Substitutions in a nanobody against a PepSY domain-containing protein

The target was a PepSY domain-containing protein from Methylobacterium.

Target sequence: MTPRETGQIPPTALADGRVGADWMPAAEIRQRLLDTGYTSVTELKPDDGLWDGKGIKNGMEVRFHVDPRTGAMLSERADD

Starting nanobody, numbered sequentially along the chain: QVQLVETGGGSVQAGDSLTLSCAASERLLGIVRIGWYRQVPGKEREPVAALYLFIDKTNYADSVEGRFTISRDNAKNTMYLRMSSLKPEDTAVYYCAAKEITSFSKDYDYWGQGTQVTVSS

Here is the predicted structure of the unmutated complex.
């Protein structure tokens, strides 16, 4: 197999990682995370049409995806 | 384990239309991105189209924009690539791919095995 198959794709050049006009702003997302048990939010950026980020919760680094329109937590994973 | 299966490939003449289907073996929960890629032997696999499900946005490679349309039927757990005004340079193996919302990798999580499209002049 000339090209590698699994995990070997060209960069997602067609992706658009921009904030949408109808997105809840980053500051509001950050505040909601802090209100729900995060002690800090160390990274928050648009990616794949979501708020993608990292924070500290219960003393652990946690990665998350948040729905940019509703503010709902869509996925959360300890990064340790 | 989820498997993606492409169908609808075949041989057609330049100017024809063809619709590819990509079916998942089980219901996919929480998918953030769907894509179609193509590969000519000896070359790298290249992106053709992407659908960002959460923002309902489509992106296309310049070479296919205006001719190809990516879409999804969530009820049938199937995604599609409608190809019109086909050209000989569209000849390739076409792959579908999907990325879960829980994935923090840059890569797609699932890939199909590919379907051949051949466009004769």
């Amino acid at each position: 197999m000339t090209p590698r198959e699994t995990g070997q794709i060209p960069p997602t050049a067609l992706a658009d990682g921009r904030v949408g006009a109808d997105w809840m702003p980053a500051a509001e997302i950050r505040q909601r995370l802090l209100d729900t048990g995060y002690t800090s939010v160390t990274e928050l950026k648009p990616d794949d049409g979501l708020w993608d980020g990292k924070g500290i919760k219960n003393g652990m680094e946690v990665r998350f995806h948040v729905d940019p329109r509703t503010g709902a937590m869509l996925s959360e994973r300890a990064d340790d | 384990q989820v498997q993606l299966v492409e169908t609808g490939g075949g041989s057609v003449q330049a100017g024809d239309s063809l619709t590819l289907s990509c079916a998942a073996s089980e219901r996919l929960l929480g998918i953030v991105r769907i894509g179609w890629y193509r590969q000519v032997p000896g070359k790298e696999r290249e992106p053709v189209a992407a659908l960002y499900l959460f923002i309902d946005k489509t992106n296309y490679a310049d070479s296919v924009e205006g001719r190809f349309t990516i879409s999804r039927d969530n009820a049938k757990n199937t995604m599609y690539l409608r190809m019109s005004s086909l050209k000989p340079e569209d000849t390739a193996v076409y792959y579908c791919a999907a990325k879960e919302i829980t994935s923090f990798s840059k890569d797609y999580d699932y890939w199909g095995q590919g379907t051949q499209v051949t466009v004769s002049s």

All structures and effects on binding described here were predicted by computation, and none was measured in an experiment.

The first candidate was F54Y+D107S. Predicted verdict against the starting design: neutral. In the binder's CDR2, F54 had rested against target L50, D67 and L74. Tyrosine kept both leucines but lost D67, and the backbone hydrogen bond to target R69 passed to binder I55. Position 107 in CDR3 made no lasting contact either way.

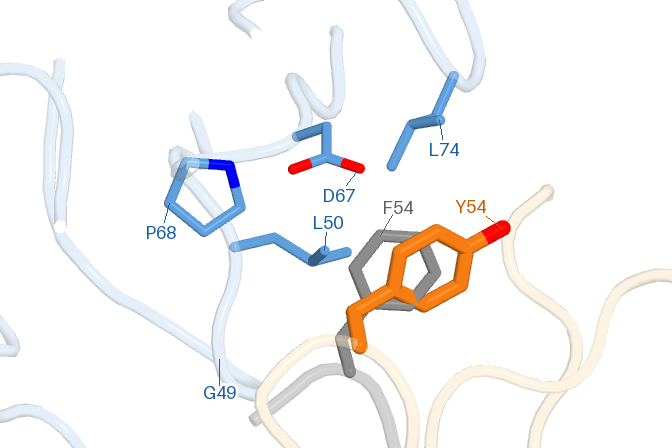
F54Y near target L50, D67 and L74, with the old side chain gray, the new one orange and target residues blue. Throughout, dashed lines are the polar contacts of just the one model drawn; a bond that most other predictions lack is treated as absent in the text.

Predicted binding after K99R+Y108F, both in CDR3: reduced. Binder K99 had formed a salt bridge with target D48, while Y108 had no stable contact. Arginine preserves the charge, but its broader tip may have fitted poorly. The complex could not be modeled reliably, so neither substitution could be singled out.

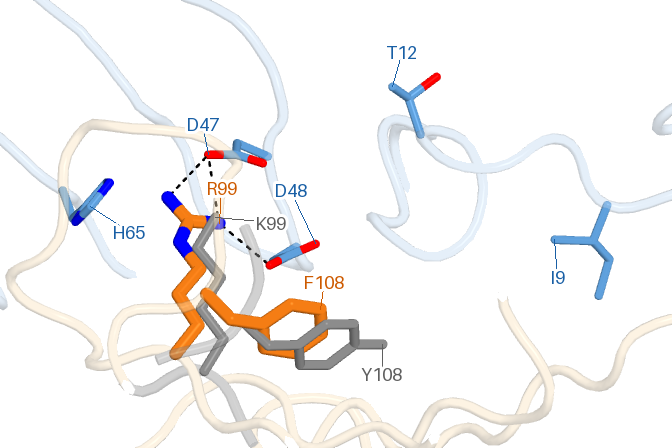
K99R+Y108F, shown with target D47, D48 and H65.

The binder was changed by Y52L+I55L+F104L+K106R. What followed for predicted binding was impairment. Binder Y52 had touched target L14, A15 and D48, I55 had met W23 and G49, and F104 had covered R63, F64, H65 and R77. K106 had no regular partner. Losing two aromatic rings plausibly removed useful surface, although no dependable structure emerged to show it.

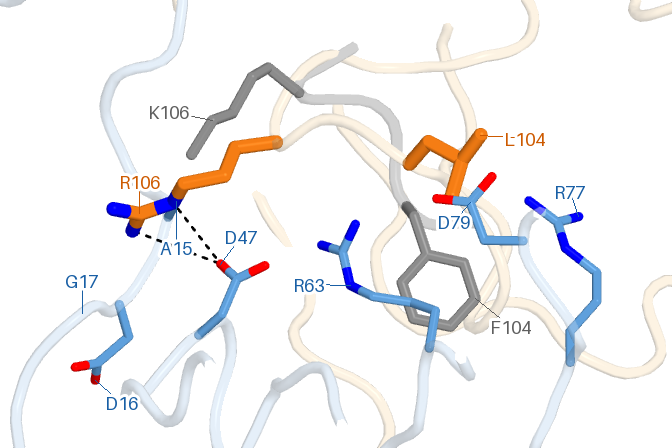
F104L+K106R, shown with target R63, R77 and D79.

Carrying V32K+Y52W+I55E+N59Y, the binder was predicted to bind less well than the running best. Binder V32 in CDR1 had contacted target D48 and L50, and N59 in CDR2 had hydrogen-bonded to the backbone of target L14. The new arrangement was uncertain. Charges at nonpolar positions 32 and 55 may have been costly to bury, or the larger residues at 52 and 59 too bulky.

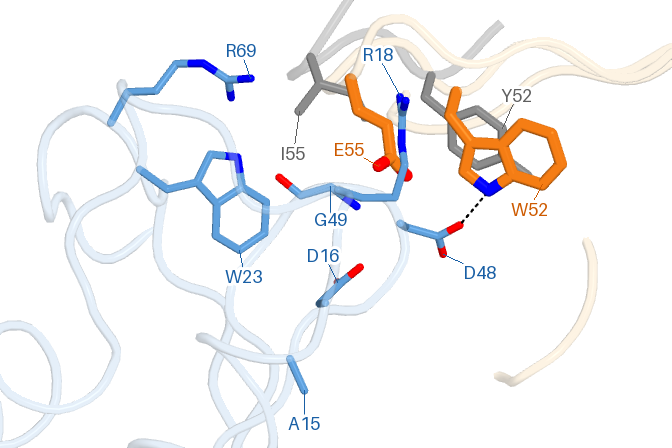
Y52W+I55E, shown with target A15, W23, D48 and G49.

The short version for F54V+F104Y: much better predicted binding. Binder Y104 retained the ring contacts with target R63, F64, H65 and R77, and added hydrogen bonds to the backbone and side chain of S75, as a hydroxyl can by both donating and accepting. The smaller V54 still reached target L50, D67 and L74, while neighboring I55 gained contacts with target P68 and R69 and took over the backbone bond to R69. A few contacts at binder 32, 52 and 57 were lost. Either substitution could have driven the gain, and both were carried forward in the new running best.

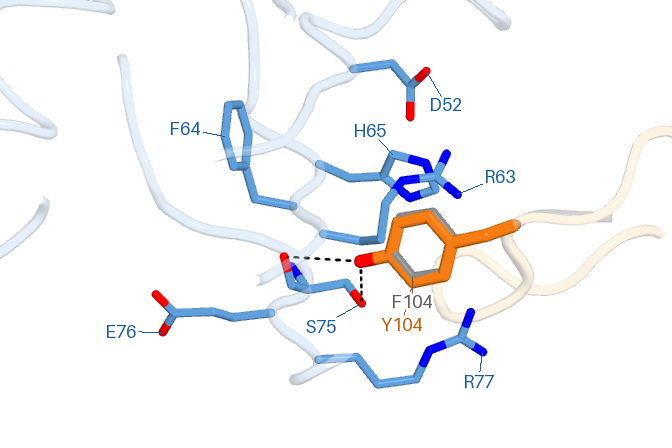
F104Y among target R63, H65, S75 and R77.

Next came V54E+Y104F. Predicted verdict: a large loss. Phenylalanine removed the hydroxyl that had bonded to target S75, and glutamate put a negative charge where valine had met two target leucines and the acidic D67. Both were plausible costs, but the binder could not be placed with confidence.

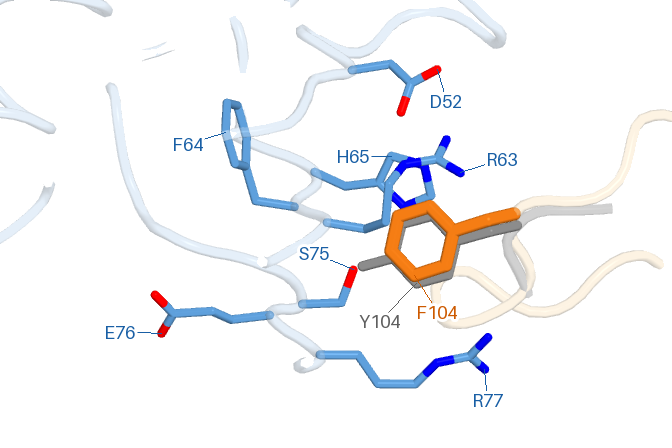
Y104F, shown with target R63, H65 and S75.

Modeled binding after K57V+N59L+Y104R+S105V: reduced. Binder K57 lost its salt bridge to target D16, and position 59 let go of target L14. Binder R104 paired with target D79 but gave up the S75 bonds and sat close to target K54 and R63, whose positive charges may have repelled it. Position 105 stayed out of steady contact, and the binder shifted on the target.

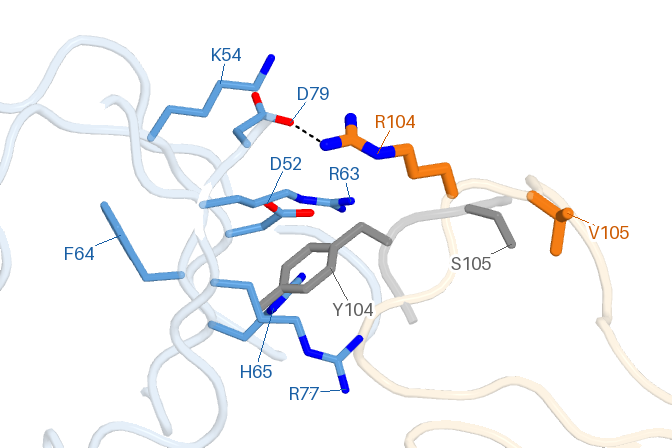
Y104R+S105V, shown with target K54, R63 and D79.

The substitutions I55L+Y104D were made, and the computed result was weaker binding. Binder L55 kept most of isoleucine's contacts but lost target P68. D104 formed a salt bridge with target R63 in place of the ring's broad contact and the S75 bonds, and the binder moved. A complementary charge apparently could not make up for these losses.

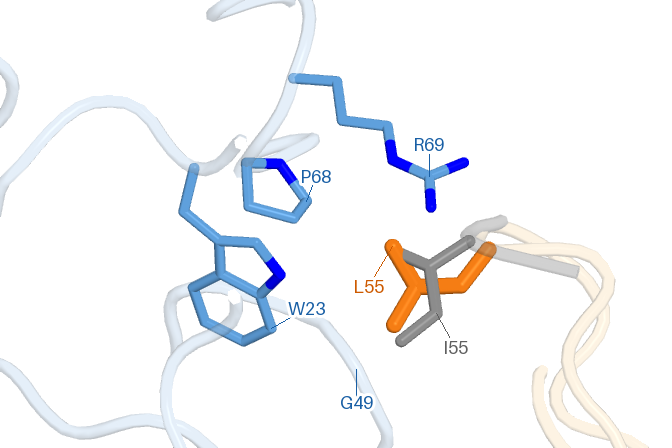
I55L beside target W23, G49, P68 and R69.

With R33Y+V54H+Y104L+D107Y, the binder fell far below the running best in predicted binding. The substitutions removed the charge that paired CDR1 residue R33 with target D48, put a polar ring at the largely nonpolar site of V54, and took away the ring and hydroxyl of Y104. Binder D107 had only grazed target Q8 and P10. No trustworthy model showed which change mattered most.

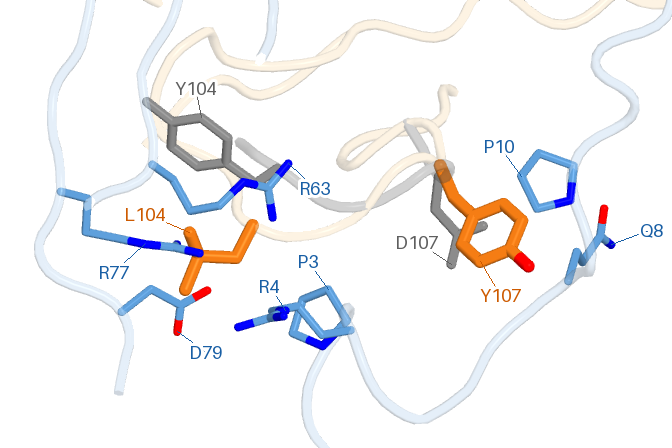
Y104L+D107Y laid onto the earlier design's pose, with target Q8, P10, R63 and R77.

In short, I55Y+S103D was expected to bind worse. Binder Y55 reached target D22 with a hydrogen bond but lost P68, and the backbone bond to target R69 moved to binder V54. Position 103 only brushed target H65 before and after. With contacts gained as well as lost, the cause was unclear.

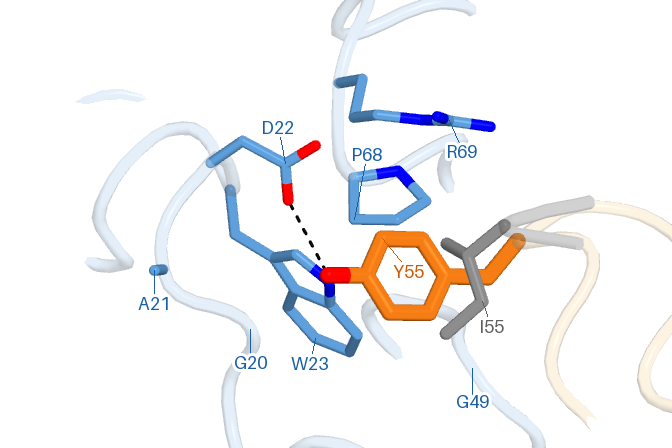
I55Y, shown with target D22, W23, P68 and R69.

The next candidate was Y52L+N59F. Predicted verdict: neutral. Binder Y52 and N59 had hydrogen-bonded to the backbone of the target loop holding L14 and A15. Leucine instead lay against target A15 and D48, and phenylalanine against L14 and A15. Nonpolar contact seemed to compensate for the lost bonds, and the running best was kept.

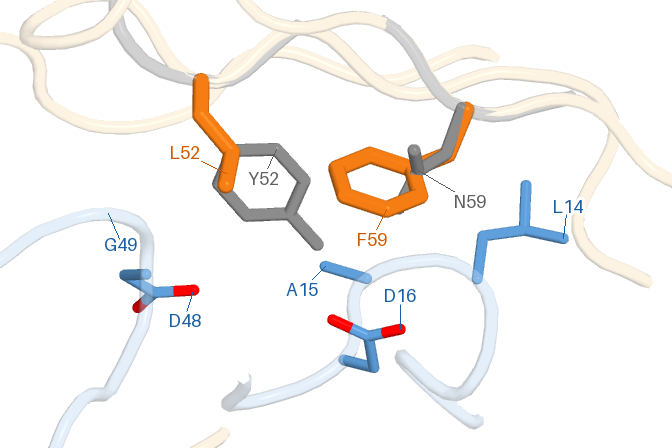
Y52L+N59F beside target L14, A15 and D48.

Computed binding after Y52N+N59T+I101G+D107A: greatly reduced. Binder I101 in CDR3 had touched target L74 and made a backbone hydrogen bond to H65. Glycine removes that side chain and may have loosened the loop. However, positions 52 and 59 and the peripheral 107 were trimmed too, and the binder's placement was too uncertain to separate the effects.

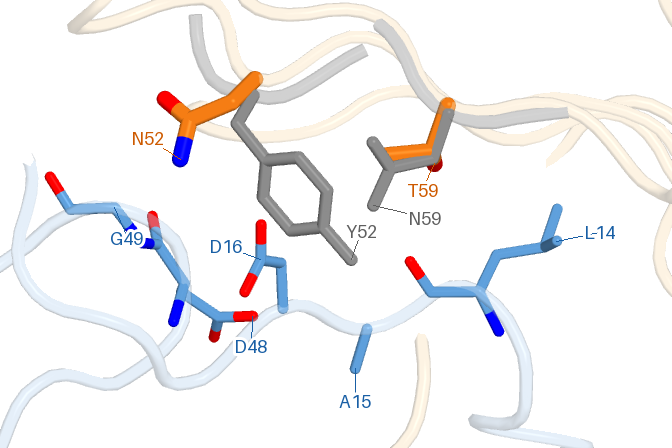
Y52N+N59T laid onto the earlier design's pose, with target L14, A15 and D48.

The binder received V54L+Y104F, and weaker predicted binding followed. Binder L54 kept target L50 but lost D67 and L74, while I55 lost target P68. F104 occupied the tyrosine's site without the hydrogen bonds to target S75. Even these conservative changes were costly together, suggesting that valine's shape, the hydroxyl or both mattered.

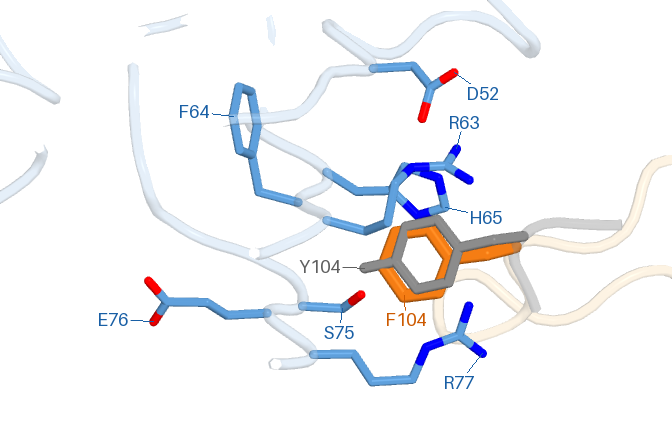
Y104F among target R63, F64, H65, S75 and R77.

Carrying E100K+T102S+D107E+Y108I, all in CDR3, the binder was predicted to bind better than the running best. Positions 100 and 108 had no persistent contact before or after. Binder S102 skimmed target S75, and E107 skimmed G7 and Q8, as loosely engaged as the residues they replaced. Binder V32 regained target D48, but the contacts did not really explain the gain. This candidate became the running best, with all four substitutions carried forward.

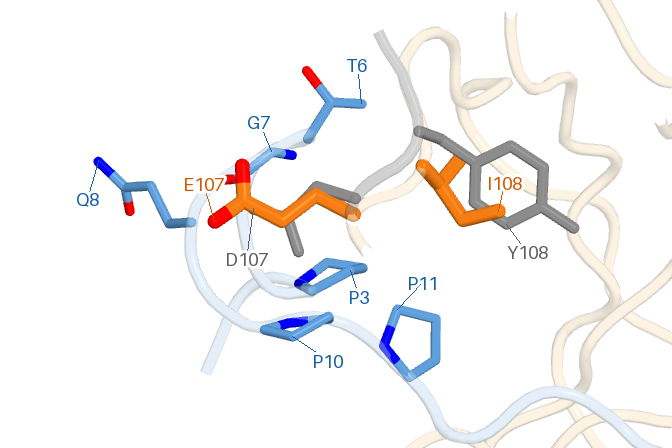
D107E+Y108I, shown with target G7, Q8 and P10.

The short version for V54F+S102T+Y104F+E107D: much worse predicted binding. All four restored starting residues. The binder shifted, F104 lacked the hydrogen bonds to target S75, F54 lost target D67, and I55 lost target P68. Positions 102 and 107 had only marginal contacts, so the result seemed to point again to 54 and 104.

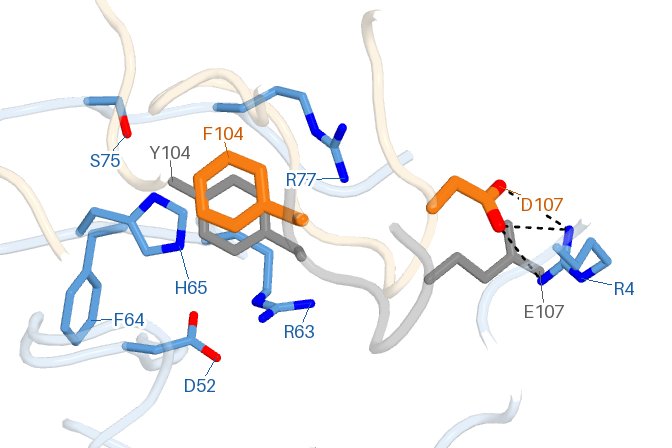
Y104F+E107D, shown with target R4, R63, S75 and R77.

Y52N+N59L was evaluated next. Predicted verdict: neutral. Binder position 52 exchanged a hydrogen bond to the backbone of target A15 for one to the backbone of D48, and L59 extended its position's contact from target L14 to A15 and D16. Binder D56 gained a salt bridge with target R69, while K57 approached the like-charged target R18. These changes may have canceled out.

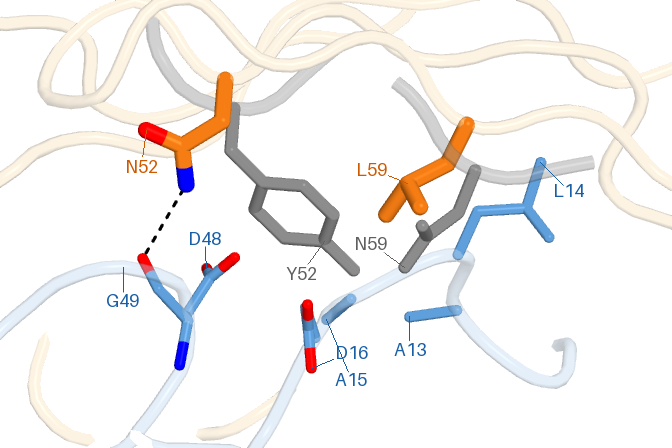
Y52N+N59L beside target L14, A15, D16 and D48.

Predicted binding after A50L+N59R: essentially unchanged. Leucine at binder position 50 in CDR2 settled against target L14, which alanine had hardly reached, and R59 traded contact with L14 for a salt bridge to target D16. Such a bridge may bring little when water competes for both charges. The running best stayed in place.

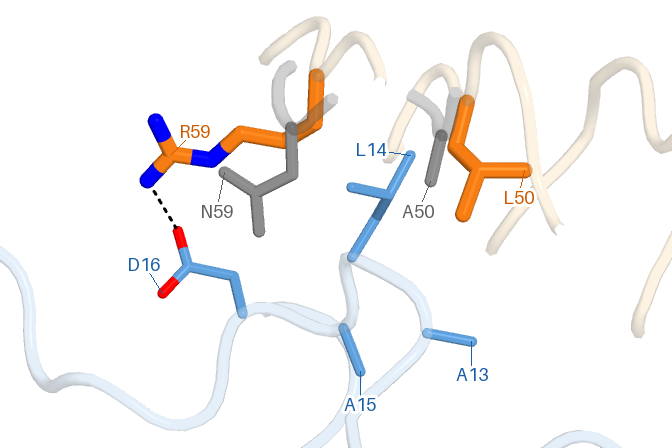
A50L+N59R beside target L14, A15 and D16.

The binder was altered by A50F+I55L+N59H+S102T, and modeled binding weakened. It sat differently on the target: F50 found no steady partner, H59 moved from target L14 to T12 and A13, and L55 lost its packing against target P68 and R69 while keeping the backbone bond. T102 stayed marginal. Leucine may have fitted position 55 less well, though it was never tested alone.

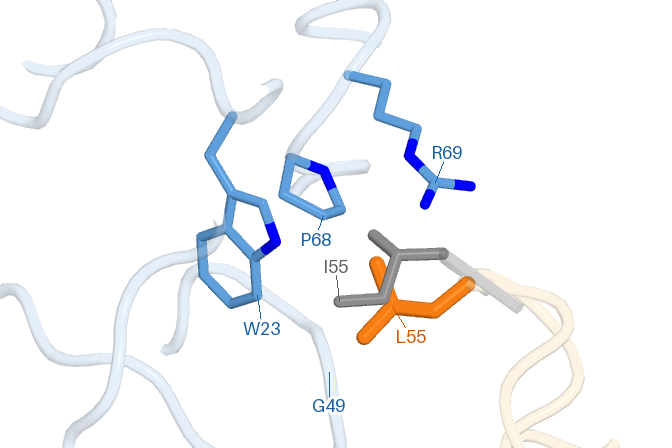
I55L, shown with target W23, G49, P68 and R69.

With V32S+V54L+Y104F+E107D, the binder was expected to bind less well than the running best. Binder S32 and L54 each retained only target L50, F104 lost the hydrogen bonds to target S75, and position 107 lost its faint contact. A new salt bridge between binder D56 and target R69 apparently did not offset the thinner interface.

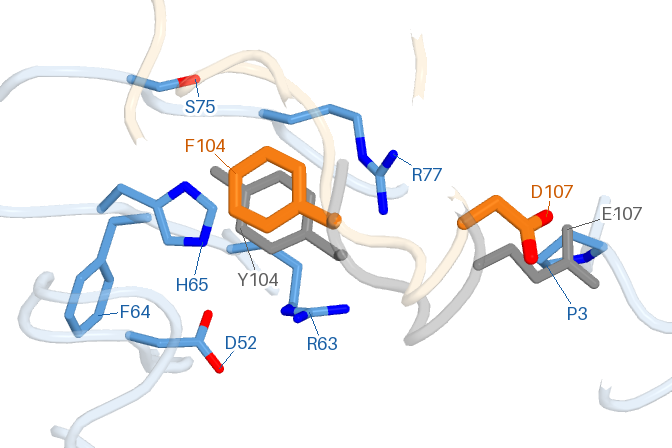
Y104F+E107D, shown with target P3, R63, H65 and S75.

The best design overall carried F54V+E100K+T102S+F104Y+D107E+Y108I. It had a confidently modeled interface and was predicted to bind far better than the starting nanobody.

Final sequence: QVQLVETGGGSVQAGDSLTLSCAASERLLGIVRIGWYRQVPGKEREPVAALYLVIDKTNYADSVEGRFTISRDNAKNTMYLRMSSLKPEDTAVYYCAAKKISSYSKEIDYWGQGTQVTVSS

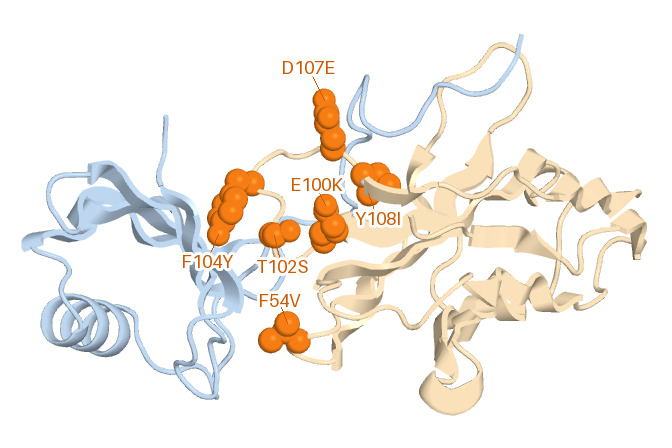
The final complex, with the target pale blue, the binder pale orange and side chains that differ from the start as orange spheres.

Against this target, the predictions favored tyrosine at binder position 104, lying across target R63, F64, H65 and R77 and hydrogen-bonding to S75, together with a compact valine at 54 against target L50, D67 and L74. The two arrived together, so they shared the credit. Every candidate that replaced Y104 or I55 fared worse, always with other substitutions present. Isoleucine at 55 appeared well shaped for target W23, G49, P68 and R69.

The favored design also kept positive charges at binder 33 and 99 for target D48, and nonpolar V32 and I101 for target L50 and L74. Its four peripheral CDR3 substitutions helped as a group, for unclear reasons. Binder positions 52 and 59 accepted several polar or nonpolar residues without improvement. The predictions argued against combinations that put charges at 32, 54, 55 or 104, enlarged V54, reduced I101 to glycine or removed the hydroxyl of Y104.